# Swapping side chains on a minibinder for a hydrogenase maturation protease

The starting design was a helical minibinder of 69 residues, modelled against a hydrogenase maturation protease from Nitrososphaerota.

Target sequence: MKRKRGVVVIGLGNPILGDDAVGLVVASELKKRLVDVDVVELSASGLAVAEAMLGYRKAIIVDALVDEGAAPGKIMRLTLGDLRTSPRRFIGFHDIDILTSIELVKTIEGESFPEEVVVFGITIQEPGCYQEGLSEGVKEAVPKCVELVEEECRR

Starting binder sequence: GPGYQVRRLRRVLAAARRGPSAEARALAEIITRRIDAALAGRSEEEREEIARTLVEIFGRVPELAPALR

A model of the two together, with the target as the first chain:
């Protein structure tokens, strides 16, 4: 039986699509601050995310969340239970949603799958916009999201 | 040989690997590569339950739904 590593933080996004990059920006900041926590930046599909969490006790995912009517830059902490009750639209999971991706990998790789999975969603309004950099509202959420993820790593 | 659900899963995976969605093709390829290890050392009942669960999950992916007929 393989020993699981501790915590992995996975930031998702596309660096040239404006606010879609927010998960990558948060992960980049966390790499500067976290020593004993693996931080991974992915621009790949949600299935790659589910594979990246294998072998860890806890996985923390950071991604842009499209929430109709919400102000941009709101931060939501979501468990797998929360996602089952109220599904959400994340930028990193477009063809196969986050819950389906996780369930598929968990069914196949059960022993390697983390005991805890937490998703931090940062609300955005303009997905898929060709732009370098974050909008002001989304950019302003980054320091707080970094703080929340750091705190989550210790739980 | 393998039971009903395992055979059904393999047919679904084969069809999905030739389908139009790139993400569904990638998913099917990954599962195809891993399924033998996932089933290894398990009872026939357990293998059938794992396969049934995967087919059920695939039914929730719109790009794969026709392949489940």
């Amino acid at each position: 039986m393989k020993r699981k590593r501790g915590v992995v933080v996975i930031g998702l996004g596309n660096p040239i699509l404006g606010d879609d990059a927010v998960g990558l920006v948060v992960a980049s900041e966390l790499k500067k601050r976290l020593v004993d926590v693996d931080v991974v930046e992915l621009s790949a599909s949600g299935l790659a995310v589910a594979e990246a969490m294998l072998g860890y006790r806890k996985a923390i995912i950071v991604d842009a969340l499209v929430d109709e009517g919400a102000a941009p830059g709101k931060i939501m902490r979501l468990t797998l239970g929360d996602l089952r009750t109220s599904p959400r639209r994340f930028i990193g999971f477009h063809d196969i949603d986050i819950l389906t991706s996780i369930e598929l990998v968990k069914t196949i790789e059960g022993e390697s799958f983390p005991e805890e999975v937490v998703v931090f969603g940062i609300t955005i309004q303009e997905p898929g916009c060709y732009q370098e950099g974050l909008s002001e509202g989304v950019k302003e959420a980054v320091p707080k999201c970094v703080e929340l993820v750091e705190e989550e790593c210790r739980r | 040989g393998p039971g009903y659900q395992v055979r059904r899963l393999r047919r679904v995976l084969a069809a999905a690997r030739r389908g139009p969605s790139a993400e569904a093709r990638a998913l099917a390829e990954i599962i195809t590569r891993r399924i033998d290890a996932a089933l290894a050392g398990r009872s026939e009942e357990e293998r059938e339950e794992i396969a049934r669960t995967l087919v059920e999950i695939f039914g929730r992916v719109p790009e794969l739904a026709p392949a489940l007929r």

The binder rested mainly on its second and third helices. Its Leu27, Ile30, Ile31, Ala38, Leu54, Ile57 and Phe58 covered a hydrophobic patch around the target's Leu47, Leu104 and Ile108. Acidic residues bordered that patch: binder Arg34 formed salt bridges with target Glu51 and Glu109, and binder Arg60 paired with target Glu103. The binder's Glu23 and Glu63 lay near target Asp95.

All structures and binding changes here came from computed predictions, not measurements. Each variant was built on, and compared with, the best design so far, called the template.

## Valine in place of Ile31, isoleucine in place of Ala38

Both swaps fell in the binder's second helix, where Ile31 touched target Leu104 and Ile108, and Ala38 also met Ile108. Introduced into the template, the pair produced a predicted loss in binding.

The variant could not be placed reliably on the target, so no contacts were available to show which swap was responsible.

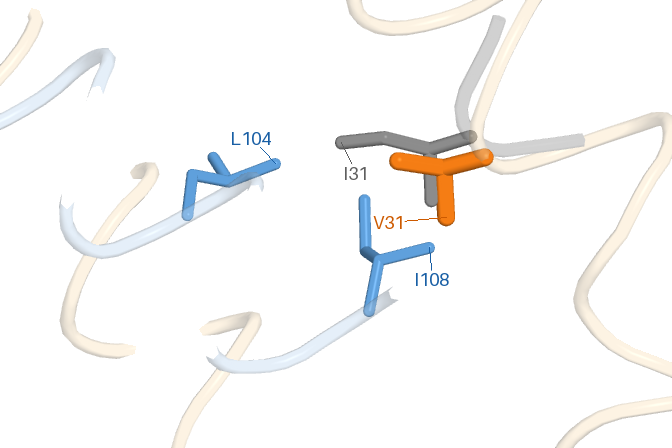
Valine in place of Ile31 near target Leu104 and Ile108, with the old side chain gray, the new one orange and target residues blue. Here and below, any dashes link polar atoms that lie close in one sampled model; the text goes by what most predictions agree on, which may be fewer bonds.

## Lysine in place of Arg34, alanine in place of Ile57

Binder Arg34 bridged the target's Glu51 and Glu109, while Ile57, on the third helix, lay against target Glu103 and Leu104. The variant with lysine and alanine was predicted to bind worse.

Its position on the target was uncertain. Lysine lacks arginine's broad charged head and alanine covers less surface than isoleucine, so either could have mattered.

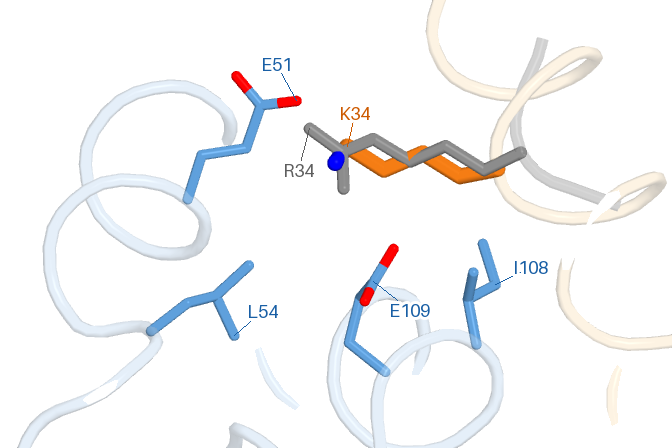
Lysine in place of Arg34, laid onto the template's pose, with target Glu51, Leu54, Ile108 and Glu109.

## Tyrosine in place of Ile31, aspartate in place of Glu63

Binder Ile31 faced the hydrophobic patch, and Glu63, on the fourth helix, sat near the like charge of target Asp95. Versus the template, this variant was computed to be the weaker binder.

No dependable arrangement emerged. Tyrosine may have been too bulky for the spot, but its effect could not be separated from that of the shorter acid.

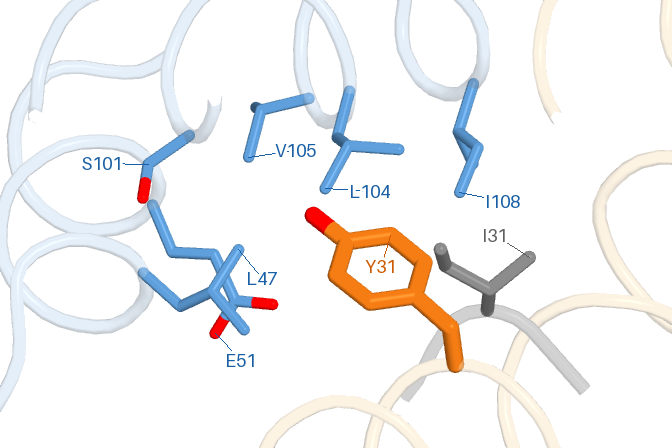
Tyrosine in place of Ile31, with target residues including Leu47, Leu104, Val105 and Ile108.

## Aspartate in place of Glu23

Glu23, on the binder's second helix, leaned on target Asp95 and hydrogen-bonded to its backbone. With aspartate there, predicted affinity was neither clearly raised nor lowered, and the template stayed.

Asp23 added a backbone hydrogen bond to target His94 and touched target Ile96, while binder Arg33 paired with target Glu51. The extra contacts brought no evident gain, perhaps because two negative charges still sat side by side.

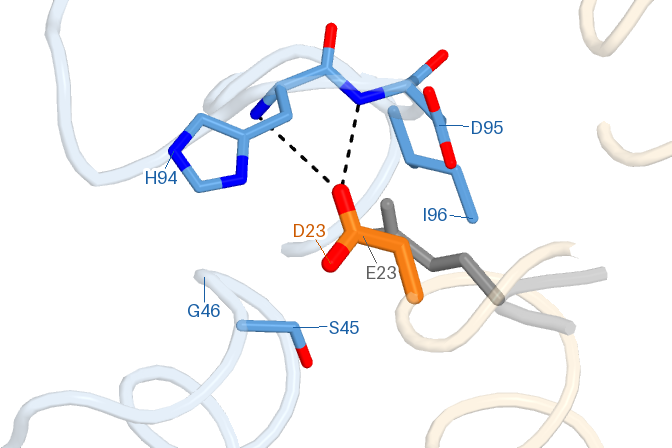
Aspartate in place of Glu23, beside target His94, Asp95 and Ile96.

## Tyrosine in place of Val61

Val61, in a binder loop, only grazed the target's Ile96 and Thr100. The tyrosine variant was expected to bind less strongly.

The modelled complex was too uncertain to explain the loss, though a large ring may not have fitted there.

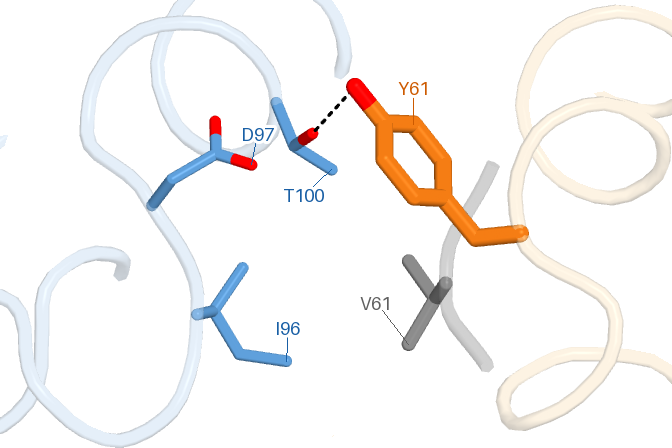
Tyrosine in place of Val61, near target Ile96, Asp97 and Thr100.

## Lysine in place of Glu23, aspartate in place of Arg60

These swaps reversed two binder charges, one beside target Asp95 and one paired with target Glu103. Together they produced essentially no net change in modelled binding and were not kept.

Lys23 formed a salt bridge with target Asp97, while Asp60 had no stable partner. The binder shifted and gave up contacts in the hydrophobic patch, so gains and losses may have cancelled.

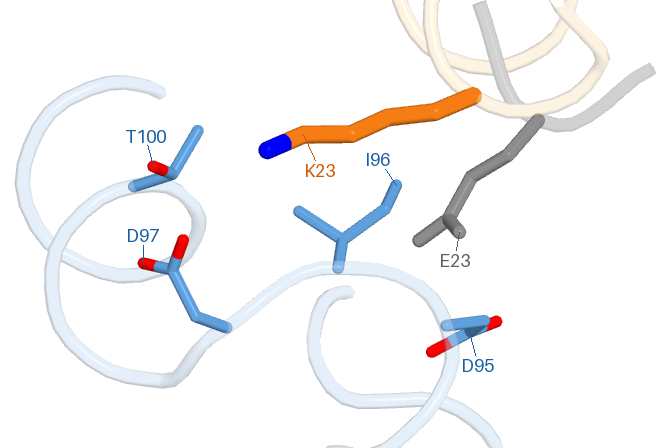
Lysine in place of Glu23 near target Asp95 and Asp97, with the old binder laid onto the new pose.

## Phenylalanine in place of Ile30, leucine in place of Arg34

Binder Ile30 touched target Leu47, and Arg34 held the salt bridges to target Glu51 and Glu109. This variant bound worse, according to the prediction.

It had no trustworthy placement. Leucine cannot form salt bridges, which offers a plausible reason, although the phenylalanine may also have contributed.

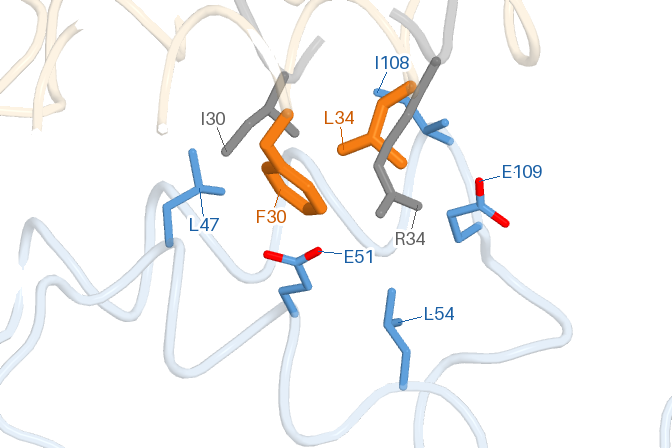
Leucine in place of Arg34 and phenylalanine in place of Ile30, with target Leu47, Glu51 and Glu109.

## Leucine in place of Glu23

The template was still the starting design, its Glu23 hydrogen-bonded to the backbone of target Asp95 and close to that residue's charge. Against it, the leucine variant was predicted to be by far the stronger binder, and it became the template.

Leu23 nestled against target Asp95 and Ile96, and binder Glu63 no longer sat close to Asp95. Less repulsion and a hydrophobic contact probably outweighed the lost hydrogen bond. Aspartate had kept the repulsion, while lysine had come with a second swap that obscured its effect.

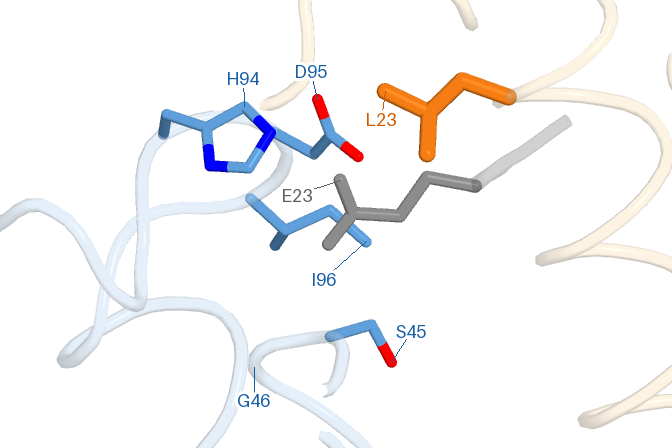
Leucine in place of Glu23, beside target His94, Asp95 and Ile96.

## Phenylalanine in place of Leu27, tyrosine in place of Ile30

On the binder's second helix, Leu27 touched target Leu47, Ile96 and Leu104, whereas Ile30 reached only Leu47. With both aromatic residues in, predicted affinity was raised, and the pair joined Leu23 in the template.

Phe27 lay against target Leu47, Thr100, Ser101 and Leu104. Tyr30 stretched across target Leu47, Glu51, Leu104, Val105 and Ile108 and hydrogen-bonded to Glu109. Binder Arg33 also took over from Arg34 as the partner of target Glu51. The rings probably filled the patch more completely, with tyrosine's hydroxyl suiting its acidic border.

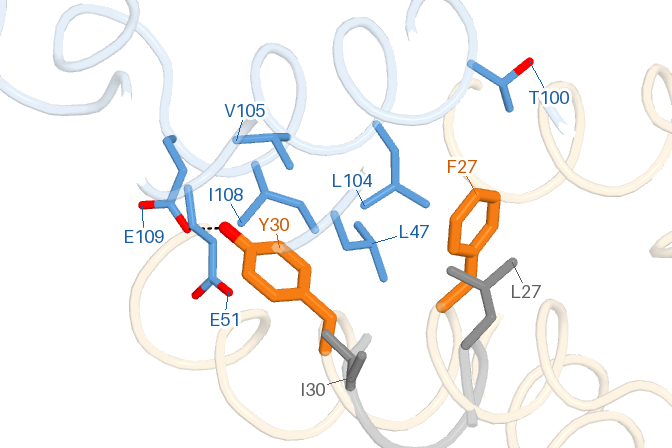
Tyrosine in place of Ile30 and phenylalanine in place of Leu27, with target residues including Leu47, Thr100, Leu104 and Glu109.

## Lysine in place of Arg34, alanine in place of Ile57, revisited

In this template, binder Arg34 touched target Ile108 and paired with Glu109, and binder Ile57 still met target Glu103 and Leu104. The two swaps produced a large loss in computed binding.

Lys34 kept arginine's partners, but Ala57 no longer reached target Glu103, and binder Tyr30 lost touch with target Leu104. That suggested thinner packing around position 57, although neither swap was tested alone.

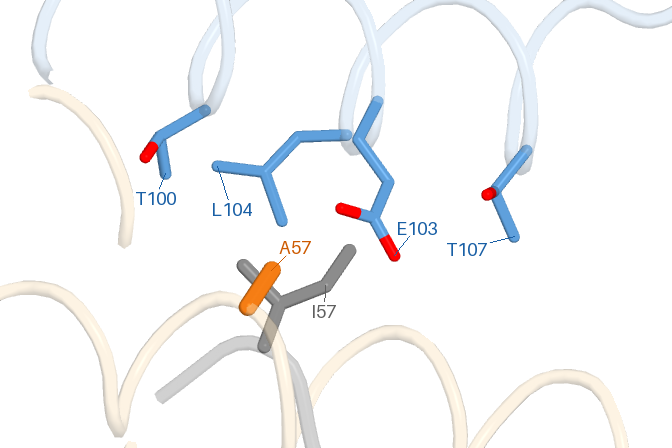
Alanine in place of Ile57, with target Thr100, Glu103, Leu104 and Thr107.

## Glutamine in place of Ala38

The methyl group of binder Ala38 rested against target Ile108. The glutamine variant was modelled as binding worse.

Gln38 touched the same residue, so the contacts did not explain the drop. A long polar side chain may be a poorer neighbour for isoleucine.

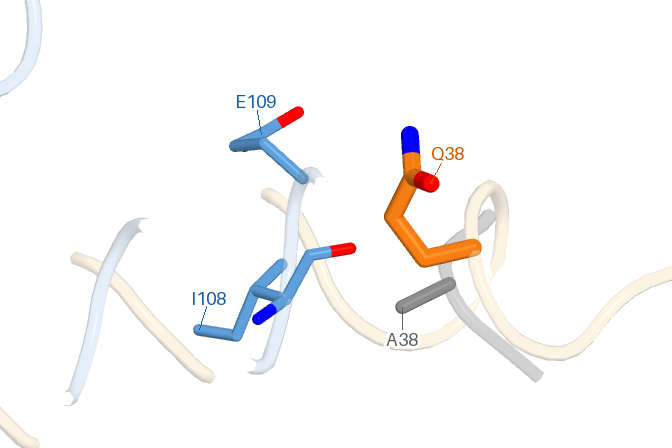
Glutamine in place of Ala38, beside target Ile108 and Glu109.

## Leucine in place of Tyr30

Binder Tyr30 spanned the hydrophobic patch and hydrogen-bonded to target Glu109. Versus the template, the leucine variant was predicted to be much the weaker binder.

Leu30 reached only target Leu47, and the binder's Phe27 and Val61 both lost contact with target Thr100. Because Phe27 was still present, this variant isolated the tyrosine's importance, which probably lay in its reach and its hydroxyl.

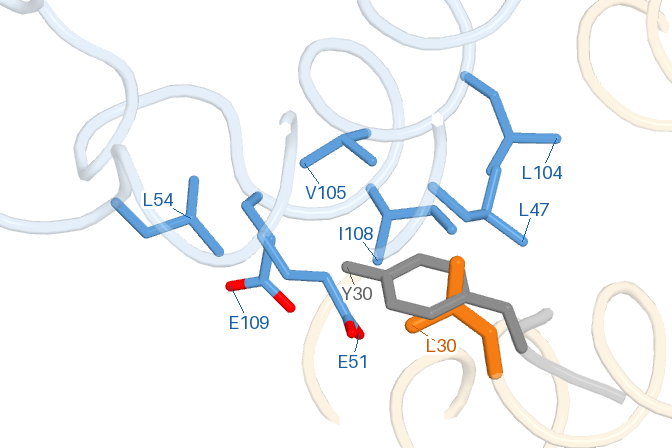
Leucine in place of Tyr30, with target residues including Leu47, Val105, Ile108 and Glu109.

## Threonine in place of Ile31

Binder Ile31, next to the tyrosine, touched target Leu104 and Ile108. The threonine variant was expected to bind more strongly, and it became the template.

Thr31 kept only the Ile108 contact, and binder Val61 lost target Thr100, so the contacts did not account for the gain. A smaller neighbour may have suited Tyr30. The similarly sized valine had been tried only without that tyrosine and alongside another swap.

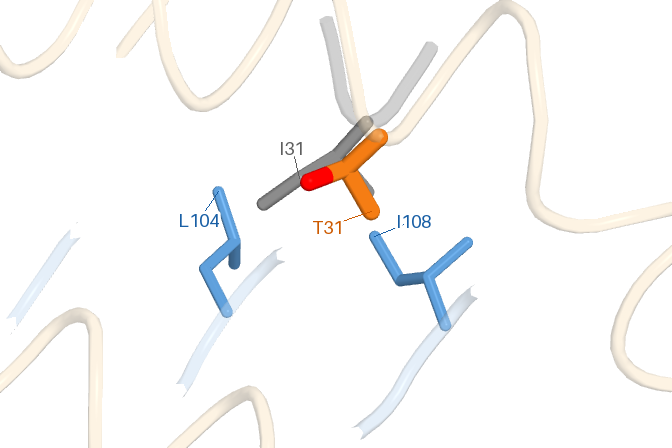
Threonine in place of Ile31, beside target Leu104 and Ile108.

## Leucine in place of Thr31, tyrosine in place of Arg33

Binder Thr31 touched target Ile108, and binder Arg33 paired with target Glu51. Introduced into the template, these swaps produced a steep predicted loss in binding.

Leu31 regained target Leu104, while Tyr33 made no lasting contact. The missing salt bridge, renewed bulk at position 31, or both could have been responsible.

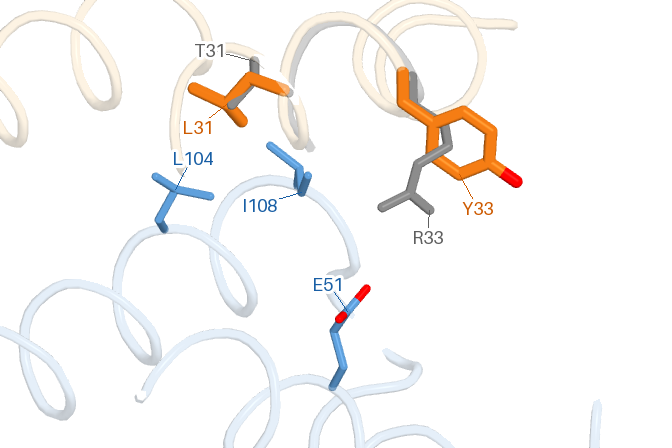
Leucine in place of Thr31 and tyrosine in place of Arg33, with target Glu51, Leu104 and Ile108.

## Serine in place of Thr53

Thr53, on the binder's third helix, rested on target Thr107. The serine variant was computed to bind about equally, and the template kept threonine.

Ser53 only brushed Thr107, suggesting that the lost methyl group had contributed little.

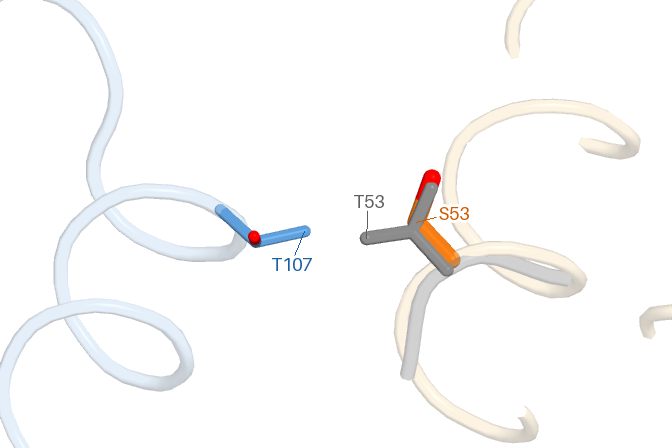
Serine in place of Thr53, beside target Thr107.

## Arginine in place of Ile57

Binder Ile57 lay against the target's Glu103 and Leu104. Compared with the template, the arginine variant was a far weaker binder in the prediction.

It could not be positioned with confidence. Despite the nearby glutamate, the site probably needed a hydrophobic side chain over target Leu104, a reading also consistent with both variants that trimmed it to alanine.

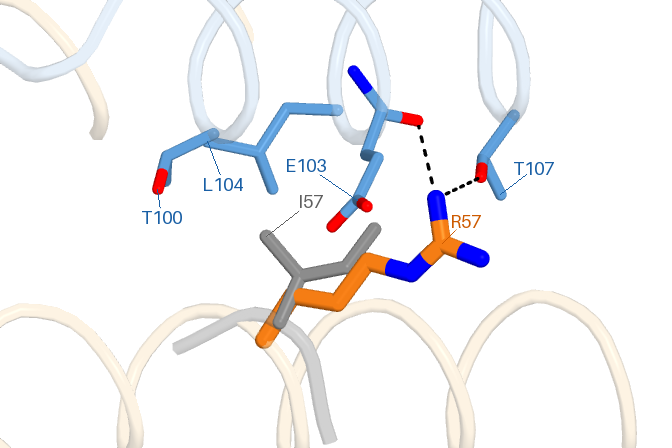
Arginine in place of Ile57, with target Thr100, Glu103, Leu104 and Thr107.

## Methionine in place of Arg34

Binder Arg34 ran along target Ile108 and formed a salt bridge with Glu109. With methionine there, modelled affinity was lowered relative to the template.

Met34 preserved the Ile108 contact but could not pair with the glutamate, so the missing charge was the likely cost.

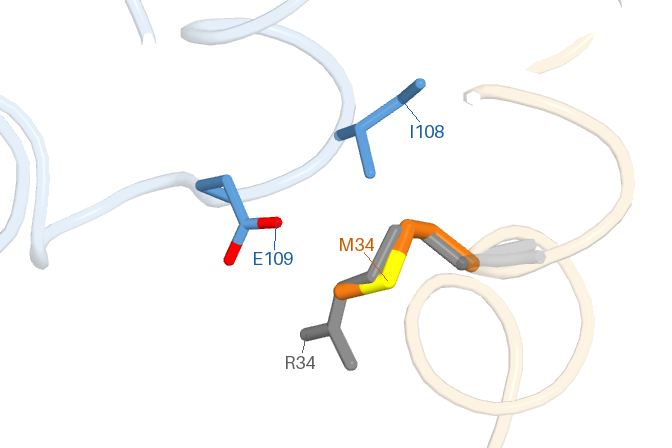
Methionine in place of Arg34, beside target Ile108 and Glu109.

## The final design and what this target wants

The best design carried leucine in place of Glu23, phenylalanine in place of Leu27, tyrosine in place of Ile30 and threonine in place of Ile31. It was predicted to bind far better than the start, with a confidently modelled interface.

Final binder sequence: GPGYQVRRLRRVLAAARRGPSALARAFAEYTTRRIDAALAGRSEEEREEIARTLVEIFGRVPELAPALR

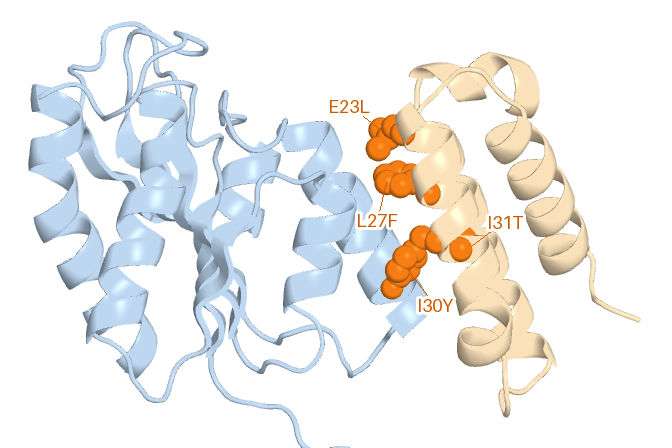
The final complex, with the target pale blue, the binder pale orange and side chains that differ from the start as orange spheres.

The predictions favored broad coverage of the target's hydrophobic patch. Binder Tyr30 was central, combining a ring with a hydrogen bond to target Glu109. Binder Phe27, never tested alone, and Ile57 covered target Leu104, while binder Leu54 and the small Thr31 and Ala38 met target Ile108.

Around the patch, they favored positive charges facing the target's glutamates: binder Arg34 with Glu109 and, on less direct evidence, Arg33 with Glu51 and Arg60 with Glu103. At binder position 23 they preferred leucine to an acid, even though Leu23 was not among the final design's main contacts. Position 53 tolerated serine.

On this computed evidence, a binder should avoid negative charge beside target Asp95, a shorter aliphatic residue at position 30, a long polar one at 38, and loss of the charge at 34. The predictions also disfavored arginine at 57 and tyrosine at 61 and, less certainly, trimming position 57 or adding bulk at 31.